# Design review: a nanobody against a RAMA domain-containing protein

The target was a RAMA domain-containing protein from Streptomycetaceae.

Target sequence (possibly one domain of the protein): MTVVIRVSLPNATVETKTVGDDIHIDIRVAEDGSDSATSTTPGGLAPMLERGDLVAGEELYWSRPRLGVKHLATVLPNGWLQFDGKAYRTPSGAAVAAAHTAADGWTAWRRSRDGVIIGSLRNQD

Starting nanobody, numbered sequentially along the chain: DVQLVESGGGLVQPGGSLRLSCAASESIDDNMVLAWYRQGPGEQRELVAVIISGDNTQYADSVKGRFTISRDNAKNMVYLLMSNLRPEDTAVYYCNRNAHSPWGQGTQVTVSS

Co-folded model of the target and the binder:
């Protein structure tokens, strides 16, 4: 009889030893494969900040009139977006947090001072 | 939700130093974004410094190299150490977790000879 145990954990270490009639399996997961997007990593808005198309501290909004809500976010100096007291590296991360489902932040968020969709600022030459 | 109370402002001469404090009413942790803003006479409120998860601190260009934001999660405190103060730093300083939450009273900093 063959027993197959499959482990689908990145960077996991598996140790197996026999103790009497038992098989002991020790699984340890290393943190080195974890998201290394530290708070020092430039955010998705950083190019717009460098060009002056966005200003740190300025408000973005996402109106969802069918739901009766308007989400508000703040541009951070390194190009991250603050929403609901937390920082997100990309506008889509903040949009997903706001919607609780898949969302494209580059089409969702608008600059409050003039209503421009922030995705339109991304591809300037 | 979290109440933040600013203190430590005052009158200081140009070139002087001052440390502002922000006391939180609830536990703060490394996942919270905490920031200092200021508003000078007749000006819009501007972001001065922010601390986000981990050790990441960010500053407005006008204060880089002179101001330092820090936090002590065990004491529920956020600090702004201001050095080499200039008259242009005169403002009411606010601590806030979310720029869209109600603002507190702030603490006045006046830099004048």
């Amino acid at each position: 009889m063959t027993v197959v145990i499959r482990v689908s954990l990145p960077n996991a270490t598996v140790e197996t030893k026999t103790v009497g009639d038992d098989i002991h399996i020790d699984i340890r997961v290393a943190e080195d494969g974890s998201d290394s997007a530290t708070s020092t990593t430039p955010g998705g808005l950083a190019p717009m900040l460098e060009r002056g198309d966005l200003v740190a501290g300025e408000e973005l909004y996402w109106s969802r009139p069918r739901l009766g809500v308007k989400h508000l976010a703040t541009v951070l100096p390194n190009g991250w977006l603050q929403f609901d007291g937390k920082a997100y590296r990309t506008p889509s991360g903040a949009a997903v947090a706001a919607a609780h489902t898949a969302a494209d932040g580059w089409t969702a968020w608008r600059r409050s001072r003039d209503g421009v969709i922030i995705g339109s600022l991304r591809n300037q030459d | 939700d979290v109440q933040l109370v600013e203190s430590g402002g005052g009158l200081v001469q140009p070139g002087g130093s001052l440390r502002l404090s922000c006391a939180a009413s609830e536990s703060i942790d490394d996942n919270m974004v905490l920031a200092w803003y200021r508003q000078g006479p007749g000006e819009q409120r501007e972001l001065v410094a922010v601390i986000i998860s981990g050790d990441n601190t960010q500053y407005a260009d006008s204060v880089k190299g002179r101001f330092t934001i820090s936090r002590d999660n065990a004491k529920n405190m956020v600090y702004l150490l201001m050095s080499n103060l200039r008259p242009e730093d005169t403002a009411v300083y606010y601590c806030n977790r979310n720029a869209h939450s109600p603002w507190g009273q702030g603490t006045q900093v006046t830099v004048s000879s």

All structures and outcomes here were predicted computationally, and none was tested by experiment.

## Design 1: p.Val33Gln

In the starting nanobody, the first incumbent, CDR1 Val33 rested against the target's Gln82, Gly85, Lys86 and Ala87 and shared a backbone hydrogen bond with Gly85. With glutamine there, the design underperformed in silico. No reliable binding pose emerged, perhaps because a flexible, polar side chain fitted this patch less well than a compact, branched one.

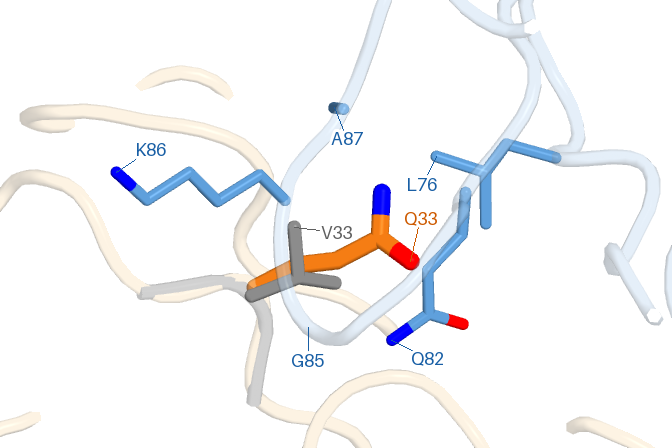
p.Val33Gln overlaid on the earlier pose near target Gln82, Gly85 and Lys86, with the old side chain gray, the new one orange and target residues blue. These views use one predicted model apiece and draw its polar contacts as dashes; only those that persist from model to model count as bonds in the text.

## Design 2: p.Ile52Phe

The binder's Ile52, in CDR2, lay against target Ala87. Its replacement by phenylalanine was computed to be unfavorable. The complex became uncertain, possibly because a rigid ring needed more room than the aliphatic chain had.

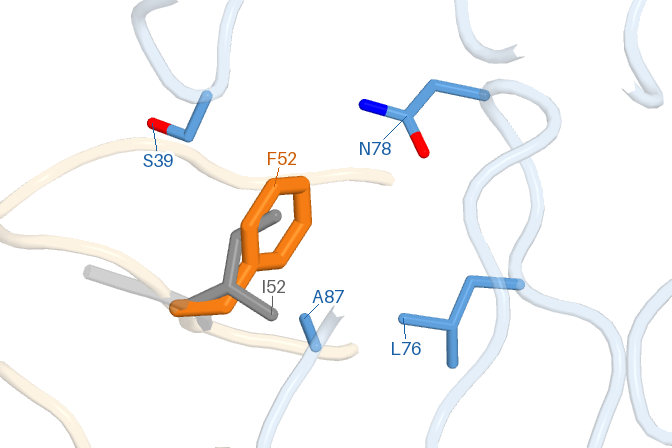
p.Ile52Phe overlaid on the earlier pose, with target Ser39, Leu76, Asn78 and Ala87.

## Design 3: p.Asn56Asp

CDR2 Asn56 touched the target's loop residue Ser39 and hydrogen-bonded to its backbone. The aspartate design underperformed in silico and could not be placed reliably. Since the two side chains are similar in shape, the likely cause was the added negative charge, or the loss of a hydrogen-bond donor in this pose.

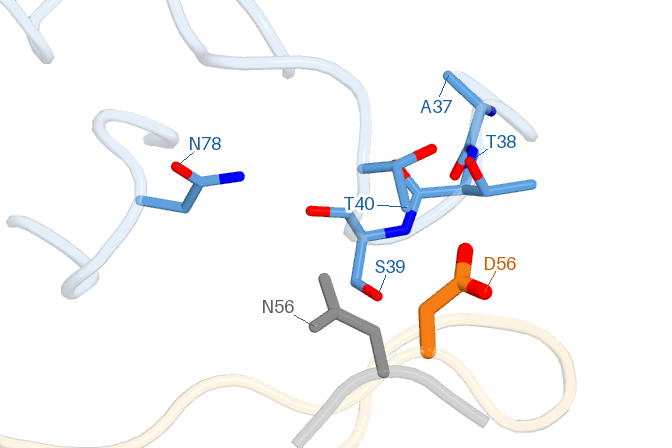
p.Asn56Asp beside target Thr38, Ser39 and Thr40.

## Design 4: p.Val50Thr

Val50 of CDR2 sat against target Pro77. Substituting threonine was computed to be unfavorable, leaving the binding mode unresolved. Threonine swaps a methyl for a hydroxyl, which a nonpolar proline ring probably could not compensate for shielding from water.

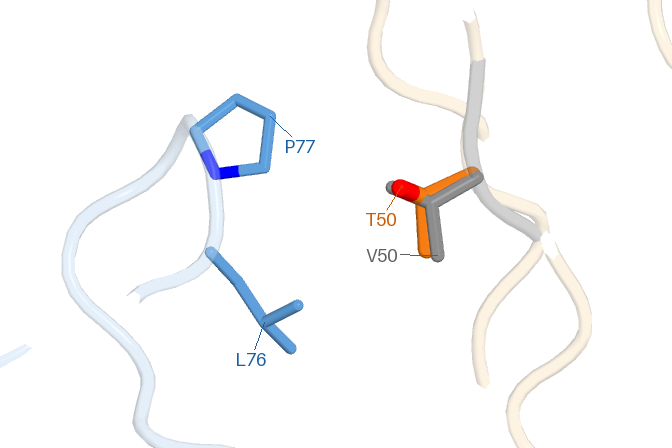
p.Val50Thr overlaid on the earlier pose, with target Leu76 and Pro77.

## Design 5: p.His100Ile

In CDR3, His100 contacted the target's Glu59, Leu72 and Ala73, hydrogen-bonding to Glu59. Isoleucine underperformed in silico and gave no dependable pose. It may have suited the leucine, but it offered no polar partner for the glutamate.

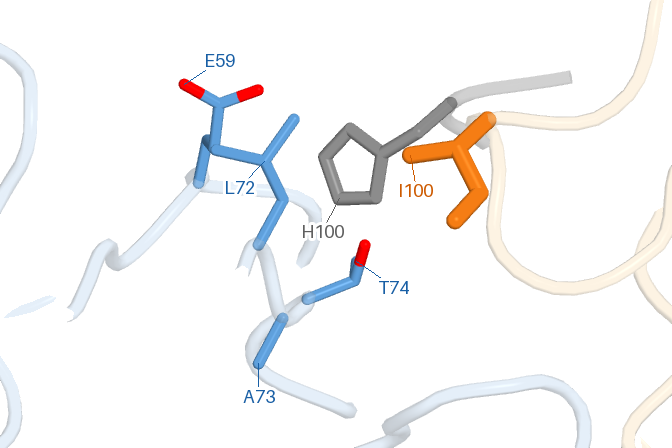
p.His100Ile among target Glu59, Leu72, Ala73 and Thr74.

## Design 6: p.Asn98Gln

CDR3 Asn98 only grazed target Gln82, Asp84 and Gly85. Lengthening it to glutamine made little difference in silico, and the incumbent stayed. Gln98 reached Asp84 and hydrogen-bonded to the Gly85 backbone, but binder His100 lost its contact and hydrogen bond with Glu59. Gain and loss apparently cancelled.

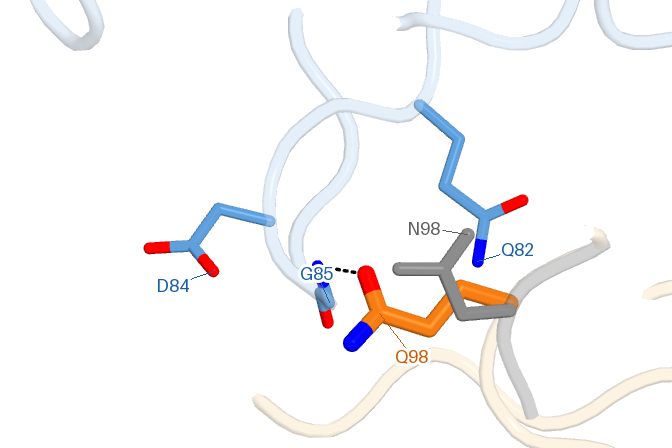
p.Asn98Gln next to target Gln82, Asp84 and Gly85.

## Design 7: p.Arg97Asn

Arg97, also in CDR3, hydrogen-bonded through its backbone to target Gln82. Asparagine was computed to be unfavorable, and the pose became doubtful. The contacts did not explain this, since asparagine has the same backbone groups; arginine may have supported the loop's shape.

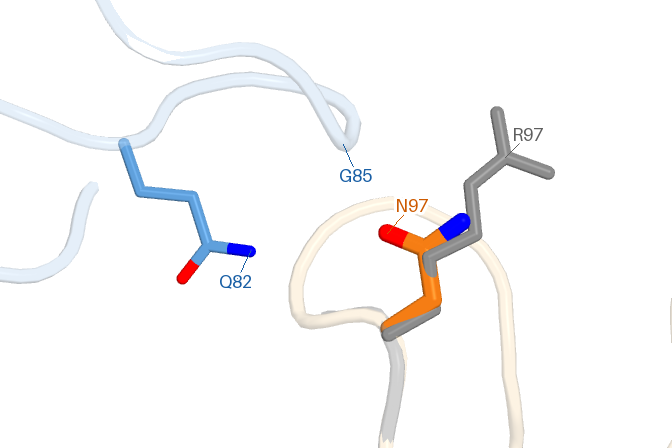
p.Arg97Asn overlaid on the earlier pose, with target Gln82 and Gly85.

## Design 8: p.Ser53Ile and p.Gln58Leu

Both substitutions fell in CDR2. Ser53 had no stable target contact, whereas Gln58 lay against target Pro77 and Asn78 and hydrogen-bonded to the Asn78 backbone. Together they underperformed in silico, with no trustworthy complex. Leucine's inability to make that bond was a plausible cause, although neither substitution was tested alone.

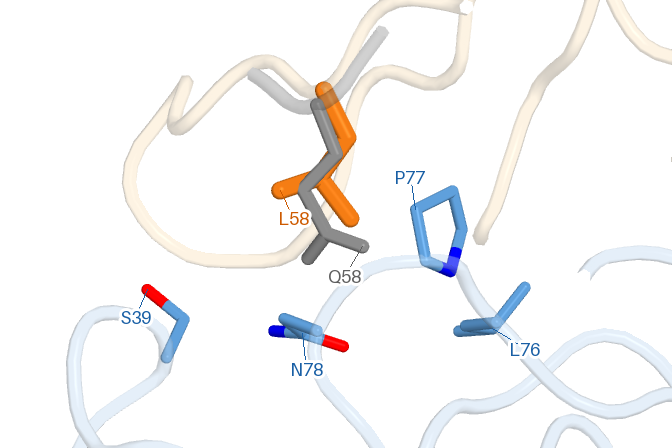
p.Gln58Leu with target Ser39, Leu76, Pro77 and Asn78.

## Design 9: p.Ser53Gln

Here the binder's unengaged Ser53 alone was changed, to glutamine. The design outperformed the starting nanobody in silico and became the incumbent. Gln53 rested on target Trp80, suggesting that the longer side chain bridged a gap serine could not, while remaining polar enough to tolerate solvent.

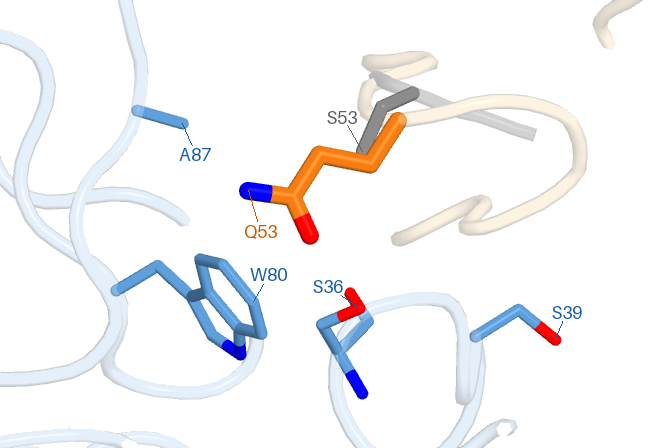
p.Ser53Gln near target Ser36, Ser39, Trp80 and Ala87.

## Design 10: p.Gln58Leu and p.His100Leu

In the new incumbent, Gln58 still engaged target Pro77 and Asn78, including the hydrogen bond, and His100 touched Glu59 and Leu72. Leucine at both positions was computed to be strongly unfavorable, and no credible pose remained. Stripping polar groups from both CDR2 and CDR3 probably hurt, but their shares could not be separated.

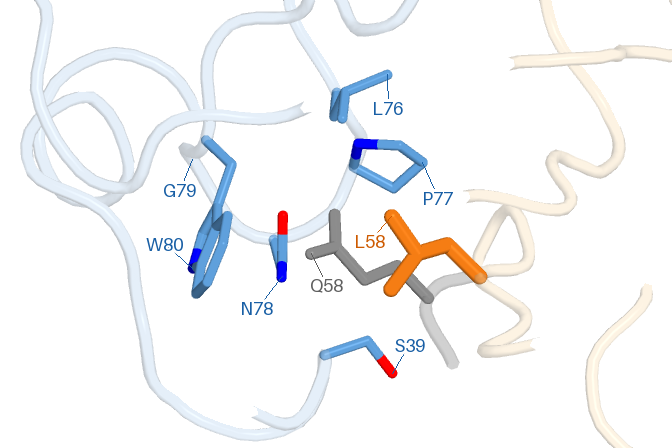
p.Gln58Leu with target Pro77, Asn78, Gly79 and Trp80.

## Design 11: p.Met32Thr and p.His100Trp

CDR1 Met32 brushed target Gly85, while His100 met Glu59 and Leu72. This design underperformed by a wide margin in silico and lacked a settled pose. Tryptophan may have been too bulky for the histidine's site, or threonine may have disturbed CDR1.

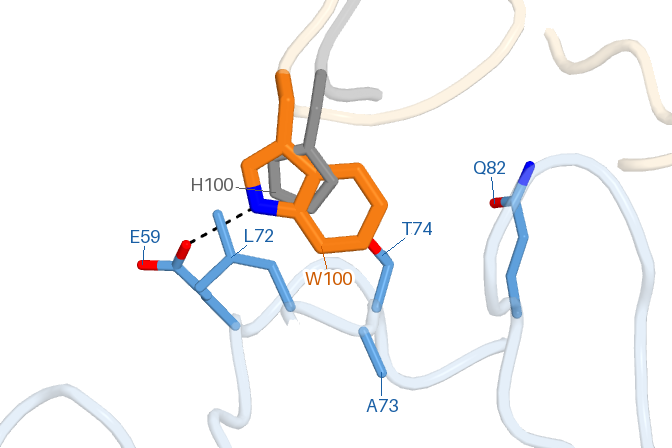
p.His100Trp among target Glu59, Leu72, Thr74 and Gln82.

## Design 12: p.Asp55His

CDR2 Asp55 made no lasting contact with the target. Histidine was computed to be roughly neutral and was not carried forward. His55 touched target Ala37, and framework Leu47 gained contact with target Ala56, but these additions seemed to count for little.

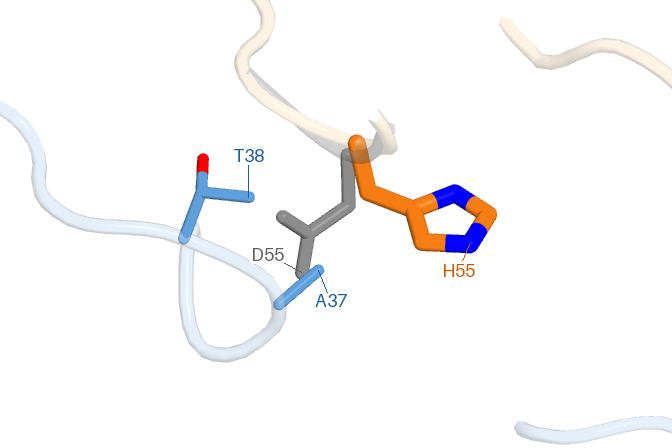
p.Asp55His near target Ala37 and Thr38, with the old binder overlaid on the new pose.

## Design 13: p.Val33Ile and p.Asn56Gly

Binder Val33 still occupied the target patch of Gln82, Gly85, Lys86 and Ala87, with its backbone bond to Gly85. Asn56 by now only skimmed target Thr38 and Trp80. The pair greatly outperformed the incumbent in silico and replaced it.

The pose shifted. Ile33 kept valine's neighbors, though not the backbone bond, and Gly56 lightly touched target Ser39. Binder Leu47 gained packing and a backbone-to-backbone hydrogen bond with target Ala56, and Val50 reached Leu76, while Gln53 left Trp80. Isoleucine may have filled its patch better, and glycine may have let CDR2 settle differently, but neither could be credited alone.

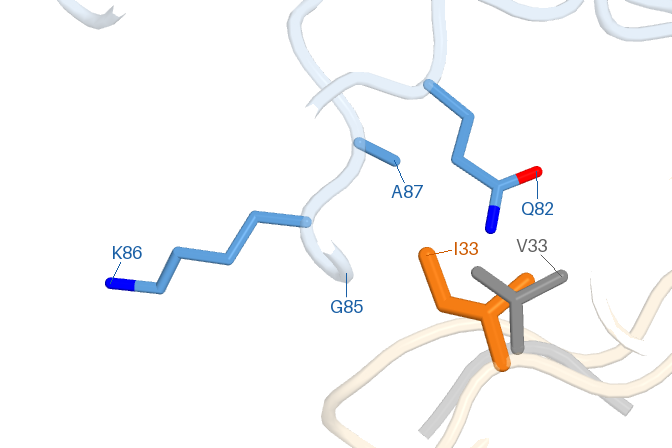
p.Val33Ile against target Gln82, Gly85, Lys86 and Ala87.

## Design 14: p.Asp55Glu

The binder's Asp55, still without a steady target partner, was lengthened to glutamate. This was computed to be highly unfavorable, and the binder could no longer be positioned with confidence. No lost side-chain contact explained it. Extending the negative charge may have brought it nearer acidic target residues, or altered the CDR2 turn.

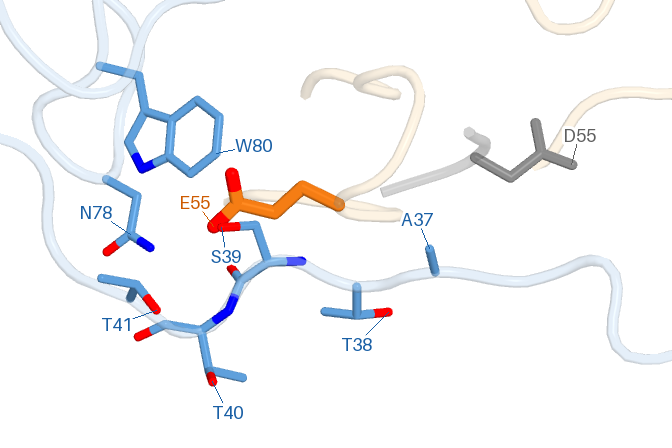
p.Asp55Glu overlaid on the earlier pose, with target Ala37, Thr38, Ser39 and Trp80.

## Design 15: p.Asp55Gly

The same noncontacting Asp55 was next reduced to glycine. The design outperformed the incumbent in silico and took its place. Gly55 had no stable contact either, but binder Gln53 now lay against target Lys86. Because histidine had removed the charge without benefit, albeit in an earlier background, glycine's small size and backbone freedom seemed the likelier explanation.

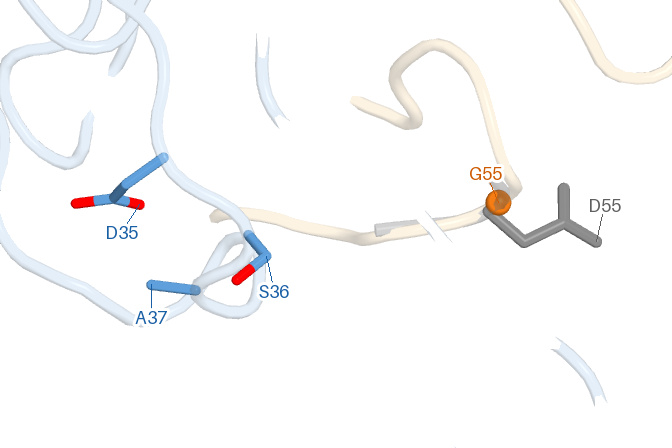
p.Asp55Gly near target Asp35, Ser36 and Ala37.

## Design 16: p.Tyr59Thr

Tyr59, at the end of CDR2, made only glancing contact with target Pro77. Threonine underperformed in silico. It grazed Pro77 similarly, but binder Tyr37 lost contact with target Gly57, and binder Ala99 with target Glu59. The aromatic ring may have helped indirectly, by holding the binding face in register.

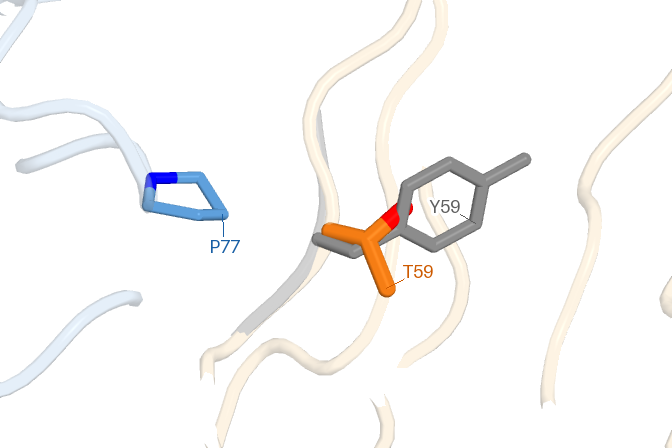
p.Tyr59Thr beside target Pro77.

## Design 17: p.Arg97Phe

Binder Arg97 retained its backbone hydrogen bond to target Gln82. Phenylalanine there was computed to be strongly unfavorable. Phe97 made no steady target contact, and although binder Asn98 gained contact with Gly85, the Leu47 backbone bond to Ala56 disappeared, as did the Tyr37 contact with Gly57 and the Ala99 contact with Glu59. With the asparagine result, this suggested that arginine helped organize CDR3 and the adjoining framework face.

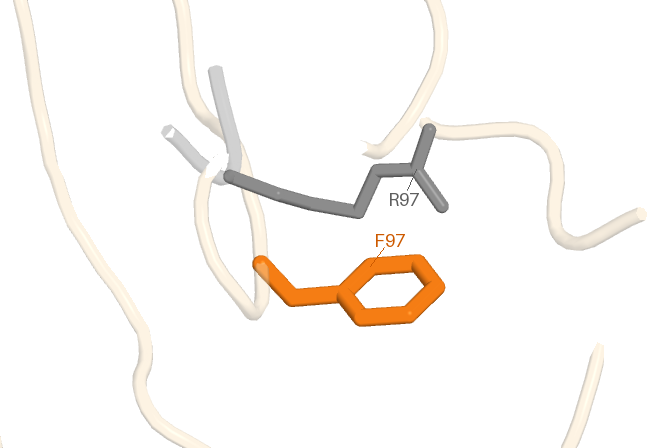
p.Arg97Phe, with no target residue close enough to be drawn.

## The resulting nanobody

Design 15 was the best overall, carrying p.Val33Ile, p.Ser53Gln, p.Asp55Gly and p.Asn56Gly. It far outperformed the starting nanobody in silico, and its interface was predicted with confidence.

Final sequence: DVQLVESGGGLVQPGGSLRLSCAASESIDDNMILAWYRQGPGEQRELVAVIIQGGGTQYADSVKGRFTISRDNAKNMVYLLMSNLRPEDTAVYYCNRNAHSPWGQGTQVTVSS

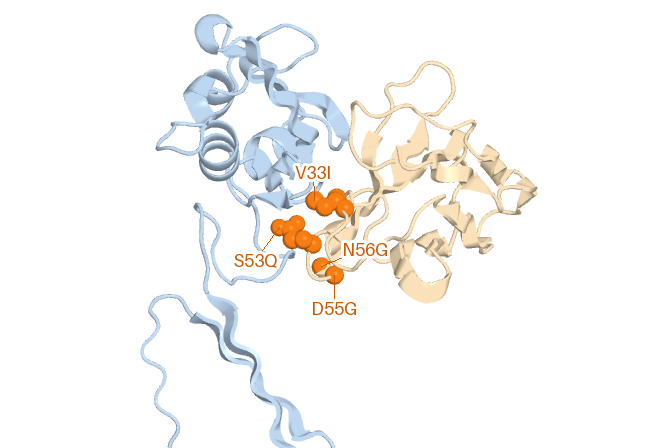
The whole final complex, with the target pale blue, the binder pale orange and side chains that differ from the start as orange spheres.

## What the predictions favored for this target

The predictions favored aliphatic binder side chains at the center of the interface: Ile33 on the target's Gln82, Gly85, Lys86 and Ala87; Val50 on Leu76 and Pro77; and Ile52 on Ser39, Trp80 and Ala87. The framework also took part, with Leu47 bonding to the Ala56 backbone and covering Gly57 and Pro77, Tyr37 meeting Gly57, and Gln44 meeting Val55.

In CDR2, they favored long, neutral polar side chains able to reach the target's backbone. Gln53 touched Lys86 and hydrogen-bonded to Ala87, while Gln58 bonded to Ser39 and Asn78. Between them, glycines at binder positions 55 and 56 suited the preferred design, with the Thr57 backbone bonding to target Ser39. In CDR3, they favored keeping Arg97 at target Gln82 and His100 at Leu72, with Ala99 against Glu59 and Thr74.

The substitutions to avoid, by these predictions, were polar ones at binder positions 33 and 50, phenylalanine at 52, glutamate at 55, aspartate at 56, and the tested replacements of Tyr59, Arg97 and His100. Leucine at 58 was also suspect, though it appeared only in pairs. Added contacts alone did not ensure a computed gain, and residues with little side-chain contact could still matter greatly.